# Shaping a minibinder against a MafI family immunity protein

The surface this binder covers is rich in acidic side chains. It takes in strands bearing hydrophobic residues, a helical region, and loops with exposed backbone. It belongs to the target, a MafI family immunity protein from Gammaproteobacteria.

Target sequence: MDILKINYISEADVTLFDIRLSESEVIIYADCLNYVLSHLSDEQIYEKTECSNQKELSHYLEDLKTLIKSMEHKSYLPDRYKDL

Starting binder, 93 residues: MSKKEKKKLEKKLKPEKEKVFSEIRKILRAIVSIMKRKGITDERFIRALKRHYAQALIYLESRNTESSLKRLIIIKEALEGLLEEAKKMPKQQ

Structure prediction before any mutation:
Amino acid sequence: MDILKINYISEADVTLFDIRLSESEVIIYADCLNYVLSHLSDEQIYEKTECSNQKELSHYLEDLKTLIKSMEHKSYLPDRYKDL
Amino acid sequence: MSKKEKKKLEKKLKPEKEKVFSEIRKILRAIVSIMKRKGITDERFIRALKRHYAQALIYLESRNTESSLKRLIIIKEALEGLLEEAKKMPKQQ
């Protein structure tokens, strides 16, 4: 993971990061989110993470899956992601 | 879909995304107004607002795809939920 650019949006007091991720990093992060979704309840997700519930966390997982889906060269993806 | 068809779709989706984002800004202003009136200072609630607005900024500027539009709609719905949560909170000191 590398930082390409950092943008501060003063109106909202938020920081945006432009970062470079490899396909392997994206897959690993997707695996981590899927594990949490498979094992933690809404209440546990609220207690253990910044996310409100499974629904919100599932949207972050879908964001990573969208990155995987956008790959041009998918022949070596793990089977669990080949049908994206 | 051909490259030409993709560009035509992206051009059509841009105004739809801008409309959803305009709605997001209206909801956010309503939440902030309620927060000021009720004295809401809950840091976790504030971080949730900032998180959803940051995501909206990202998907507004992303490629104009059905996926990015759908994501903005999901963010709008999340902020509508936070608006309802703010309305239910008691006035604070």

The binder initially meets the target through its second helix, with help from its third. Each variant makes one or two swaps in the running best, and is compared with it. All structures and binding effects described here are computed, and none has been measured.

## The acidic patch and its neighbouring loop

Q: Would asparagine in place of Arg51 hurt how this binder sticks to the target?

A: Yes, it's predicted to hurt badly. Arg51, on the binder's second helix, forms a salt bridge with target Glu56 and a hydrogen bond with target Tyr60. Short, neutral asparagine probably cannot replace those links, though this variant cannot be placed reliably enough to read its contacts. The starting design remains the running best.

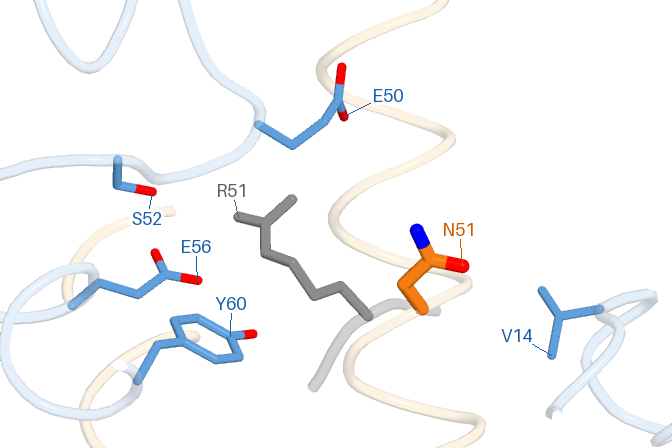
Asparagine (orange) in place of Arg51 (gray), with target residues including Glu50, Glu56 and Tyr60 in blue. Only one of the repeated predictions is pictured each time, with dashes for its possible hydrogen bonds; some don't hold up in repeat predictions, and the text doesn't count them.

Q: Any binding penalty from alanine in place of Arg25 and lysine in place of Arg44?

A: Yes, a predicted penalty, so neither is kept. Position 25, on the first helix, has no lasting contact before or after. Arg44, on the second, hydrogen-bonds to the backbone of target Tyr46, Thr49 and Cys51. Lysine misses Cys51, though it rests against target Glu50, and binder Gln55 gains a hydrogen bond to target Tyr60. Arginine's broad tip may span this backbone better, but the two swaps' effects cannot be separated.

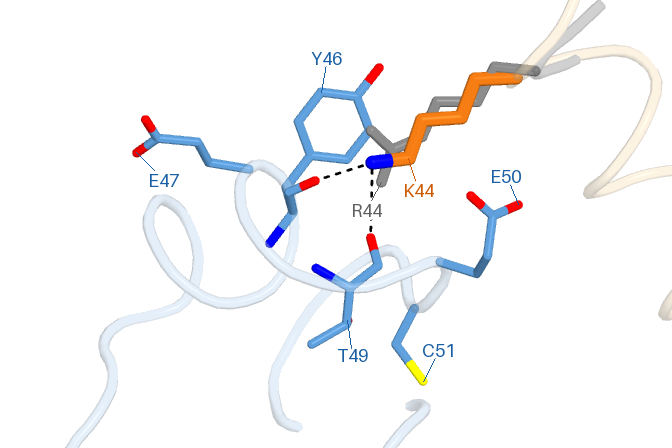
Lysine in place of Arg44, beside target Tyr46, Thr49, Glu50 and Cys51.

## The flanks, around target Glu11 and Asp63

Q: Can you tell me whether binding gets worse or better with phenylalanine in place of Leu28?

A: Better, the prediction says. Leu28, on the first helix, makes no steady contact, whereas the larger ring lies against target Ala12. Target Glu11 also gains a salt bridge from binder Arg29 and a hydrogen bond from binder Tyr53, suggesting that the ring helps seat this loop. This variant becomes the running best.

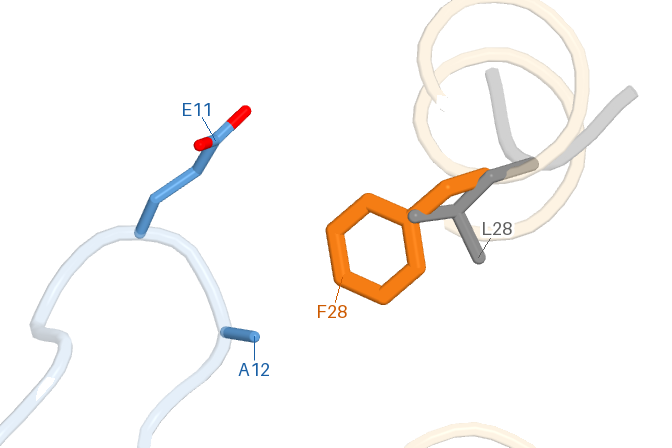
Phenylalanine in place of Leu28, beside target Glu11 and Ala12.

Q: Would lysine in place of Tyr59, with glycine in place of Ser62, hurt the binder's hold?

A: No, the pair is predicted to help, actually. On the second helix, Tyr59's hydrogen bond to target Asp63 becomes a salt bridge. Position 62, in a binder loop, has no lasting contact either way. Charge pairing is a plausible explanation, but glycine could also ease the turn. Both swaps join Phe28 in the running best.

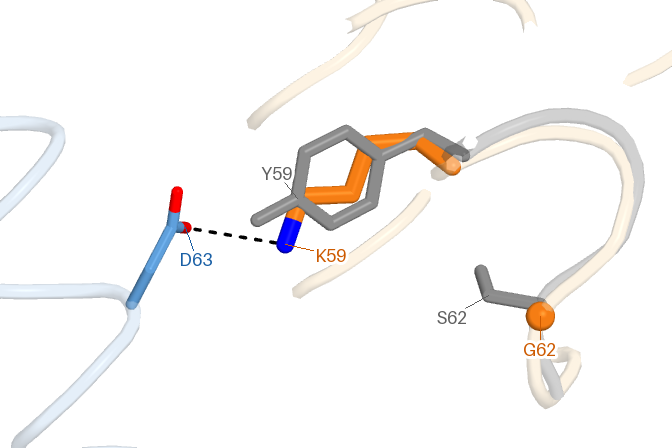
Lysine in place of Tyr59 and glycine in place of Ser62, with target Asp63.

Q: Any binding penalty from arginine in place of Val32?

A: None is predicted, and no bonus either. Val32, on the first helix, has no steady partner, while arginine reaches the backbone of target Glu11. Binder Arg71 gains a hydrogen bond to the backbone of target His59, but binder Tyr53 loses its packing against Glu11. These changes may cancel out, and valine stays.

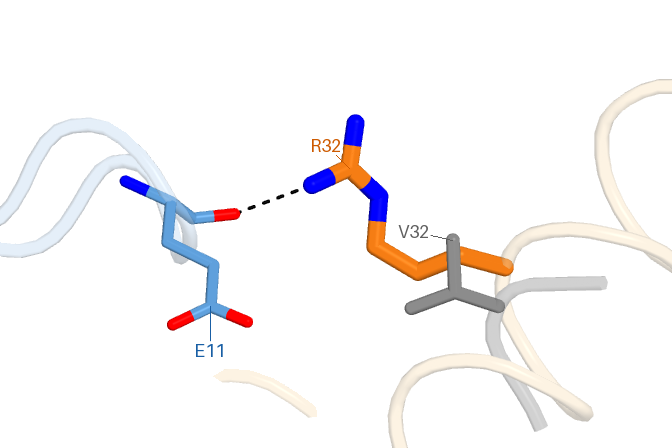
Arginine in place of Val32, beside target Glu11.

Q: Does binding get worse or better with arginine in place of Val32 plus lysine in place of Thr41?

A: Most likely neither, as modelled. Arg32 again hydrogen-bonds to the backbone of target Glu11, while binder loop position 41 stays unengaged. Glu11 loses Tyr53's packing and the salt bridge that binder Arg25 makes in the running best. The added arginine seems only to reshuffle contacts, and neither swap is kept.

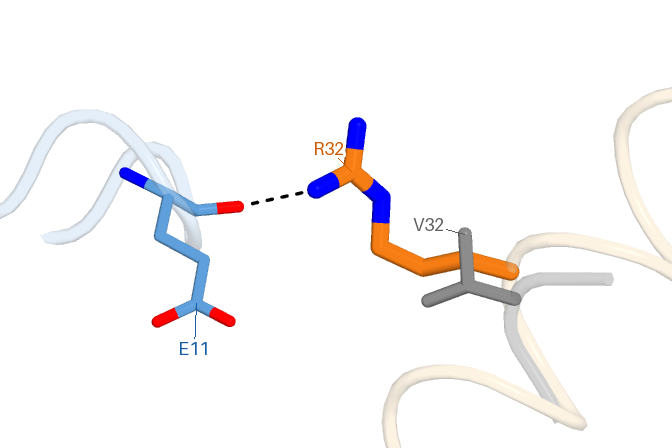
Arginine in place of Val32 in this paired variant, with target Glu11.

Q: Would phenylalanine in place of Ala54 hurt how the binder sticks?

A: Yes, it's predicted to hurt. Ala54, on the second helix, just grazes target Val14 and Leu16. The ring presses against target Ile9, Ala12 and Val14, and binder Lys50, Gln55 and Arg71 gain contacts. However, binder Phe28 leaves Ala12, and binder Arg25 and Arg29 lose their salt bridges to target Glu11. The bulk may wedge the first helix away from the target. Alanine stays.

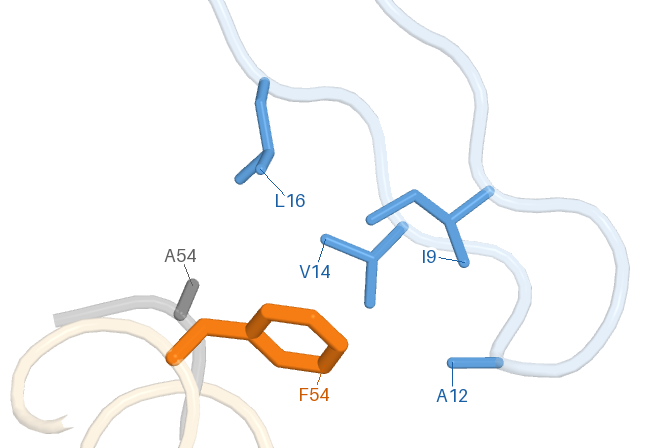
Phenylalanine in place of Ala54, among target Ile9, Ala12, Val14 and Leu16.

Q: Any penalty from valine in place of Lys19 and leucine in place of Arg25?

A: None is expected, nor any bonus. Both sit on the first helix, where position 19 has no steady contact in either form. Leu25 only brushes target Glu11, giving up the salt bridge, and binder Tyr53 loses its hold on Glu11 too. Those links appear dispensable here, but the running best is unchanged.

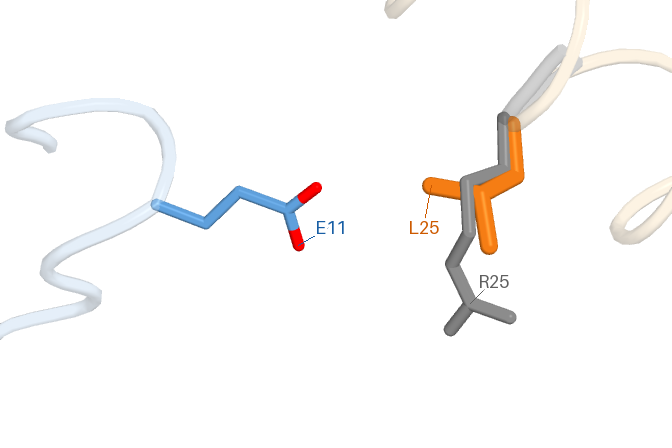
Leucine in place of Arg25, beside target Glu11.

Q: Can you tell me, please, whether binding gets worse or better with arginine in place of Lys59?

A: Neither, by prediction. Both side chains form a salt bridge with target Asp63, so either positive group seems to serve. Binder Gln55 gains a hydrogen bond to target Tyr60, and binder Arg71 shifts its packing from target His59 to Asp63. Lysine stays.

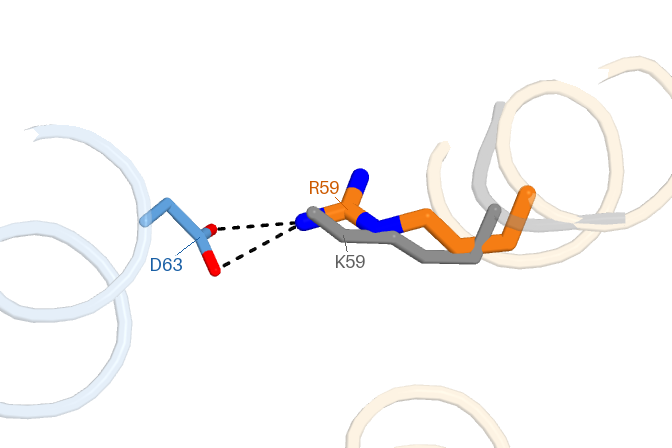
Arginine in place of Lys59, beside target Asp63.

## Along the binder's second and third helices

Q: Would valine in place of Arg44 hurt the binder's grip?

A: Yes, it's expected to hurt. In the running best, Arg44 lies against target Tyr46 and hydrogen-bonds to the backbone of target Tyr46, Thr49, Glu50 and Cys51. Valine's side chain cannot donate hydrogen bonds and scarcely reaches Tyr46. A new bond from binder Arg71 to the backbone of target His59 apparently cannot compensate, so Arg44 stays.

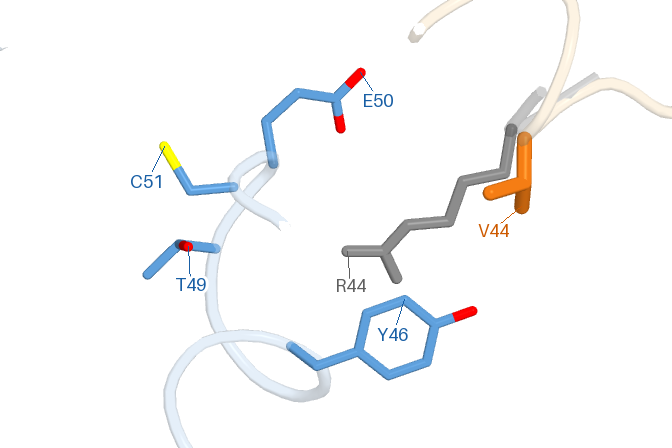
Valine in place of Arg44, with target Tyr46, Thr49, Glu50 and Cys51.

Q: Any binding penalty from glutamine in place of His52?

A: None is computed, and no bonus either. Both residues merely skim target Glu56 from the second helix, so exchanging these polar groups probably alters little. The swap is not carried forward.

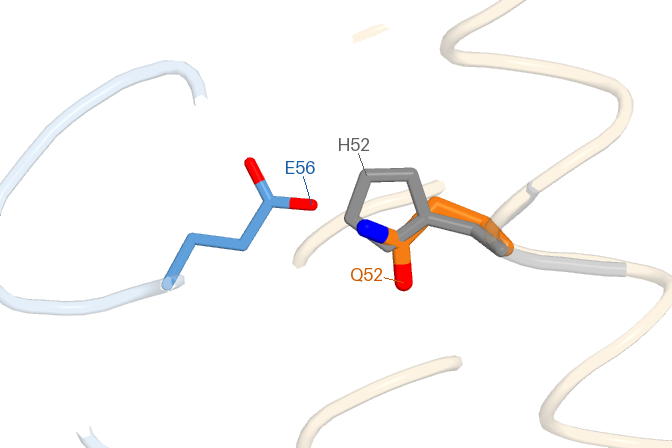
Glutamine in place of His52, beside target Glu56.

Q: Is binding worse or better with threonine in place of Ser67?

A: It is predicted to be about the same. This third-helix position makes only glancing contact with target Thr66, and threonine's extra methyl group finds no new partner. Serine stays.

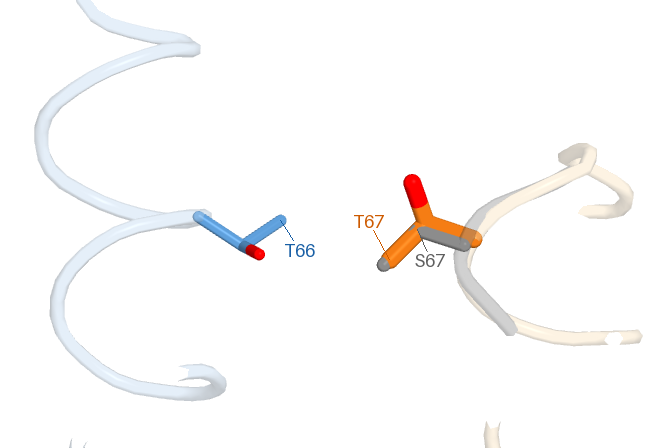
Threonine in place of Ser67, beside target Thr66.

Q: Would aspartate in place of Phe28, with tyrosine in place of Arg71, hurt binding?

A: Yes, the pair is predicted to hurt. Asp28 gives up the packing against target Ala12, and binder Arg29 and Tyr53 lose contacts with target Glu11, which may repel the new acid. On the third helix, Tyr71 still leans on target His59 but lacks arginine's salt bridge to target Asp63. Either swap could be responsible, and both are dropped.

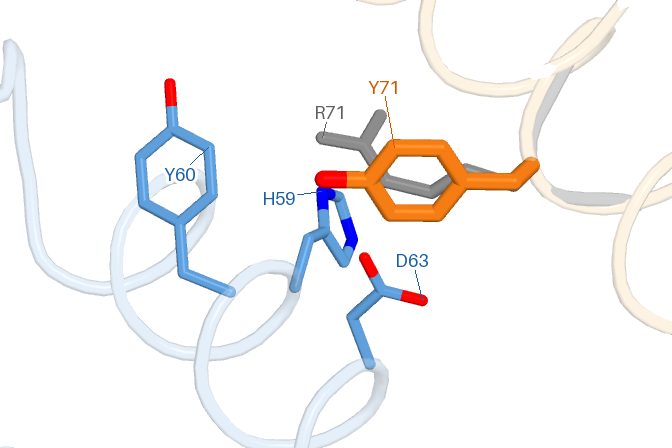
Tyrosine in place of Arg71, with target His59, Tyr60 and Asp63.

Q: Any binding penalty from proline in place of Arg51?

A: Yes, a large predicted penalty. Arg51 lies against target Glu50 and Tyr60, hydrogen-bonds to Tyr60 and pairs with target Glu56. Proline hardly reaches Tyr60. Binder Arg44 also loses most of its backbone hold, although binder Arg47 and Arg71 gain bonds to the target's backbone. Besides removing the charge, proline may distort the helix. Arginine stays.

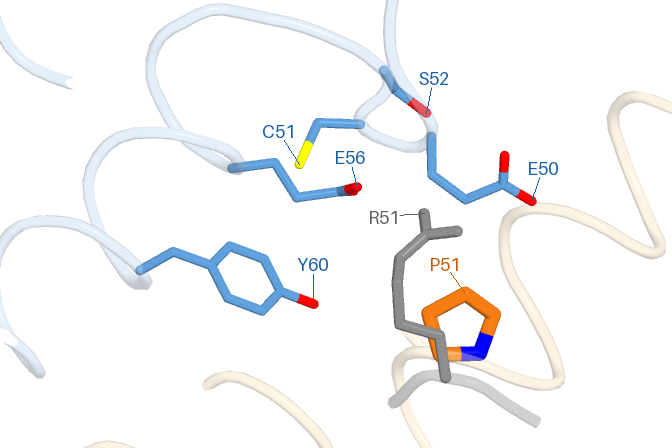
Proline in place of Arg51, near target Glu50, Glu56 and Tyr60.

Q: Can you tell me whether binding gets worse or better with proline in place of Arg25 and arginine in place of Ala54?

A: Far worse, as modelled. Pro25 loses the salt bridge to target Glu11, while Arg54 presses on target Val14, which alanine only grazes. Binder Phe28 and Arg29 let go of target Ala12 and Glu11, and binder Lys50 stops packing against target Asp13. Proline may disrupt the first helix, and a long, charged residue may fit poorly by the hydrophobic strands. Their shares are unknown, and neither is kept.

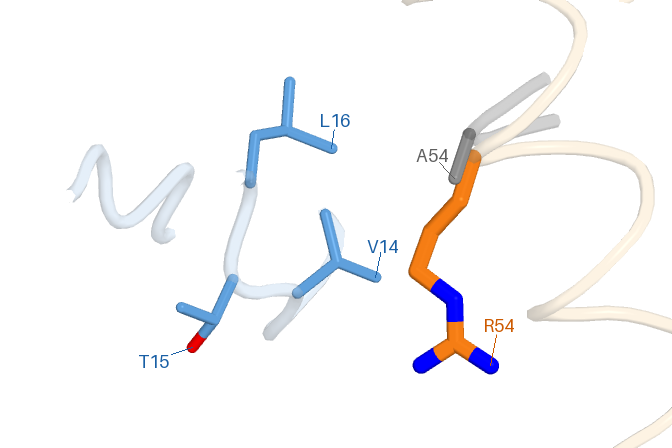
Arginine in place of Ala54, with target Val14, Thr15 and Leu16.

Q: Would lysine in place of Arg51, with asparagine in place of Ile74, hurt how the binder sticks?

A: No, the prediction shows no real effect. Lys51 loses target Tyr60 but keeps the salt bridge to target Glu56 and bonds to the backbone of target Glu50. On the third helix, Ile74's packing against target His59 fades to a light touch. Binder Arg44 loses some backbone bonds, and binder Arg71 its salt bridge. Set beside asparagine and proline at position 51, this suggests that positive charge matters most there. The running best stands.

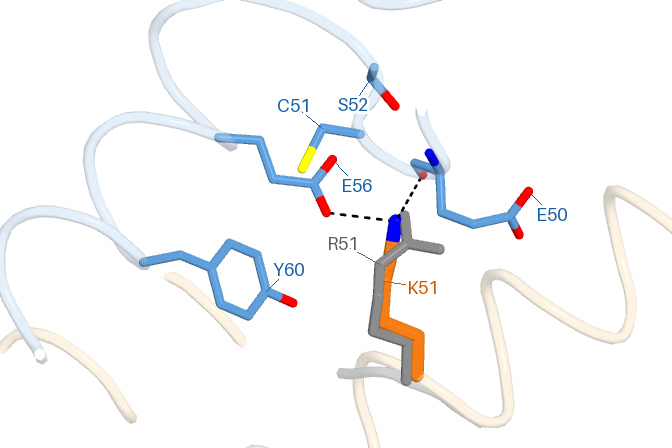
Lysine in place of Arg51, near target Glu50, Glu56 and Tyr60.

Q: Any binding penalty from alanine in place of Ser67?

A: Neither penalty nor bonus is predicted. Like serine and threonine, alanine only brushes target Thr66, so the binder's hydroxyl here seems unimportant. Serine stays.

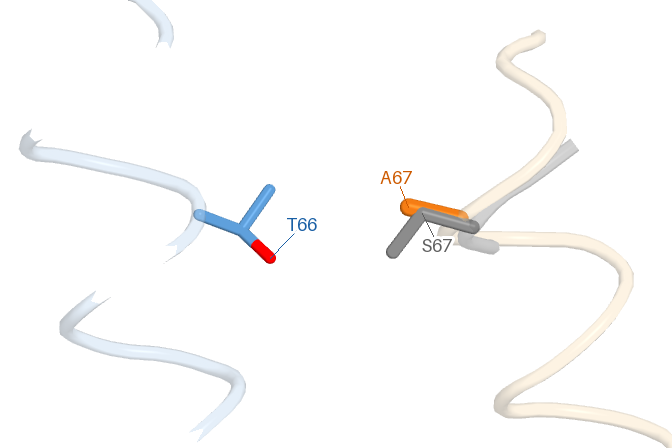
Alanine in place of Ser67, beside target Thr66.

## The whole interface

The overall best carries phenylalanine in place of Leu28, lysine in place of Tyr59 and glycine in place of Ser62. It is predicted to bind far better than the start, with a confidently modelled interface.

Final binder: MSKKEKKKLEKKLKPEKEKVFSEIRKIFRAIVSIMKRKGITDERFIRALKRHYAQALIKLEGRNTESSLKRLIIIKEALEGLLEEAKKMPKQQ

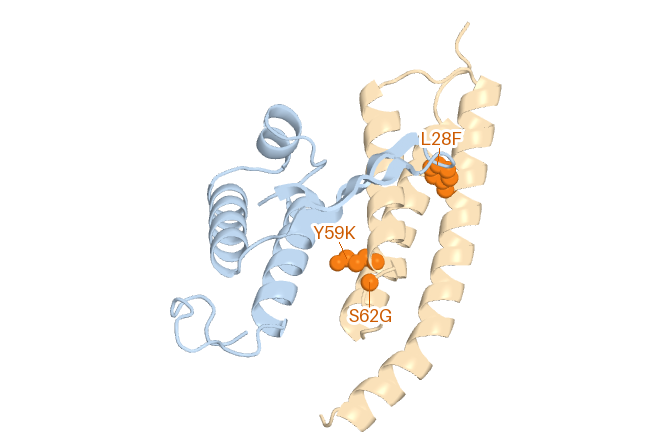
The final complex, with the target pale blue, the binder pale orange and the side chains that differ from the start as orange spheres.

The predictions favor long, positive side chains facing this target's acids and exposed backbone. Binder position 51 wants a charge that reaches target Glu56, from arginine or apparently lysine. Position 44 does best with arginine against the backbone around target Thr49, and position 59 takes lysine or arginine opposite target Asp63. Phenylalanine at 28 helps bring the first helix onto the target's Ala12 loop.

Binder Arg47 and Lys50 supply further salt bridges, and Leu57 and Ile58 cover target Ile9 and Leu16, though no variant tests their importance. Binder positions 32, 52 and 67 seem indifferent to the swaps tried.

The predictions also favor keeping binder position 54 small, since contacts gained there come with losses on the first helix. They argue against short, neutral residues at 44 or 51 and proline in the contacting helices, and, less certainly, against an acid at 28 or tyrosine at 71.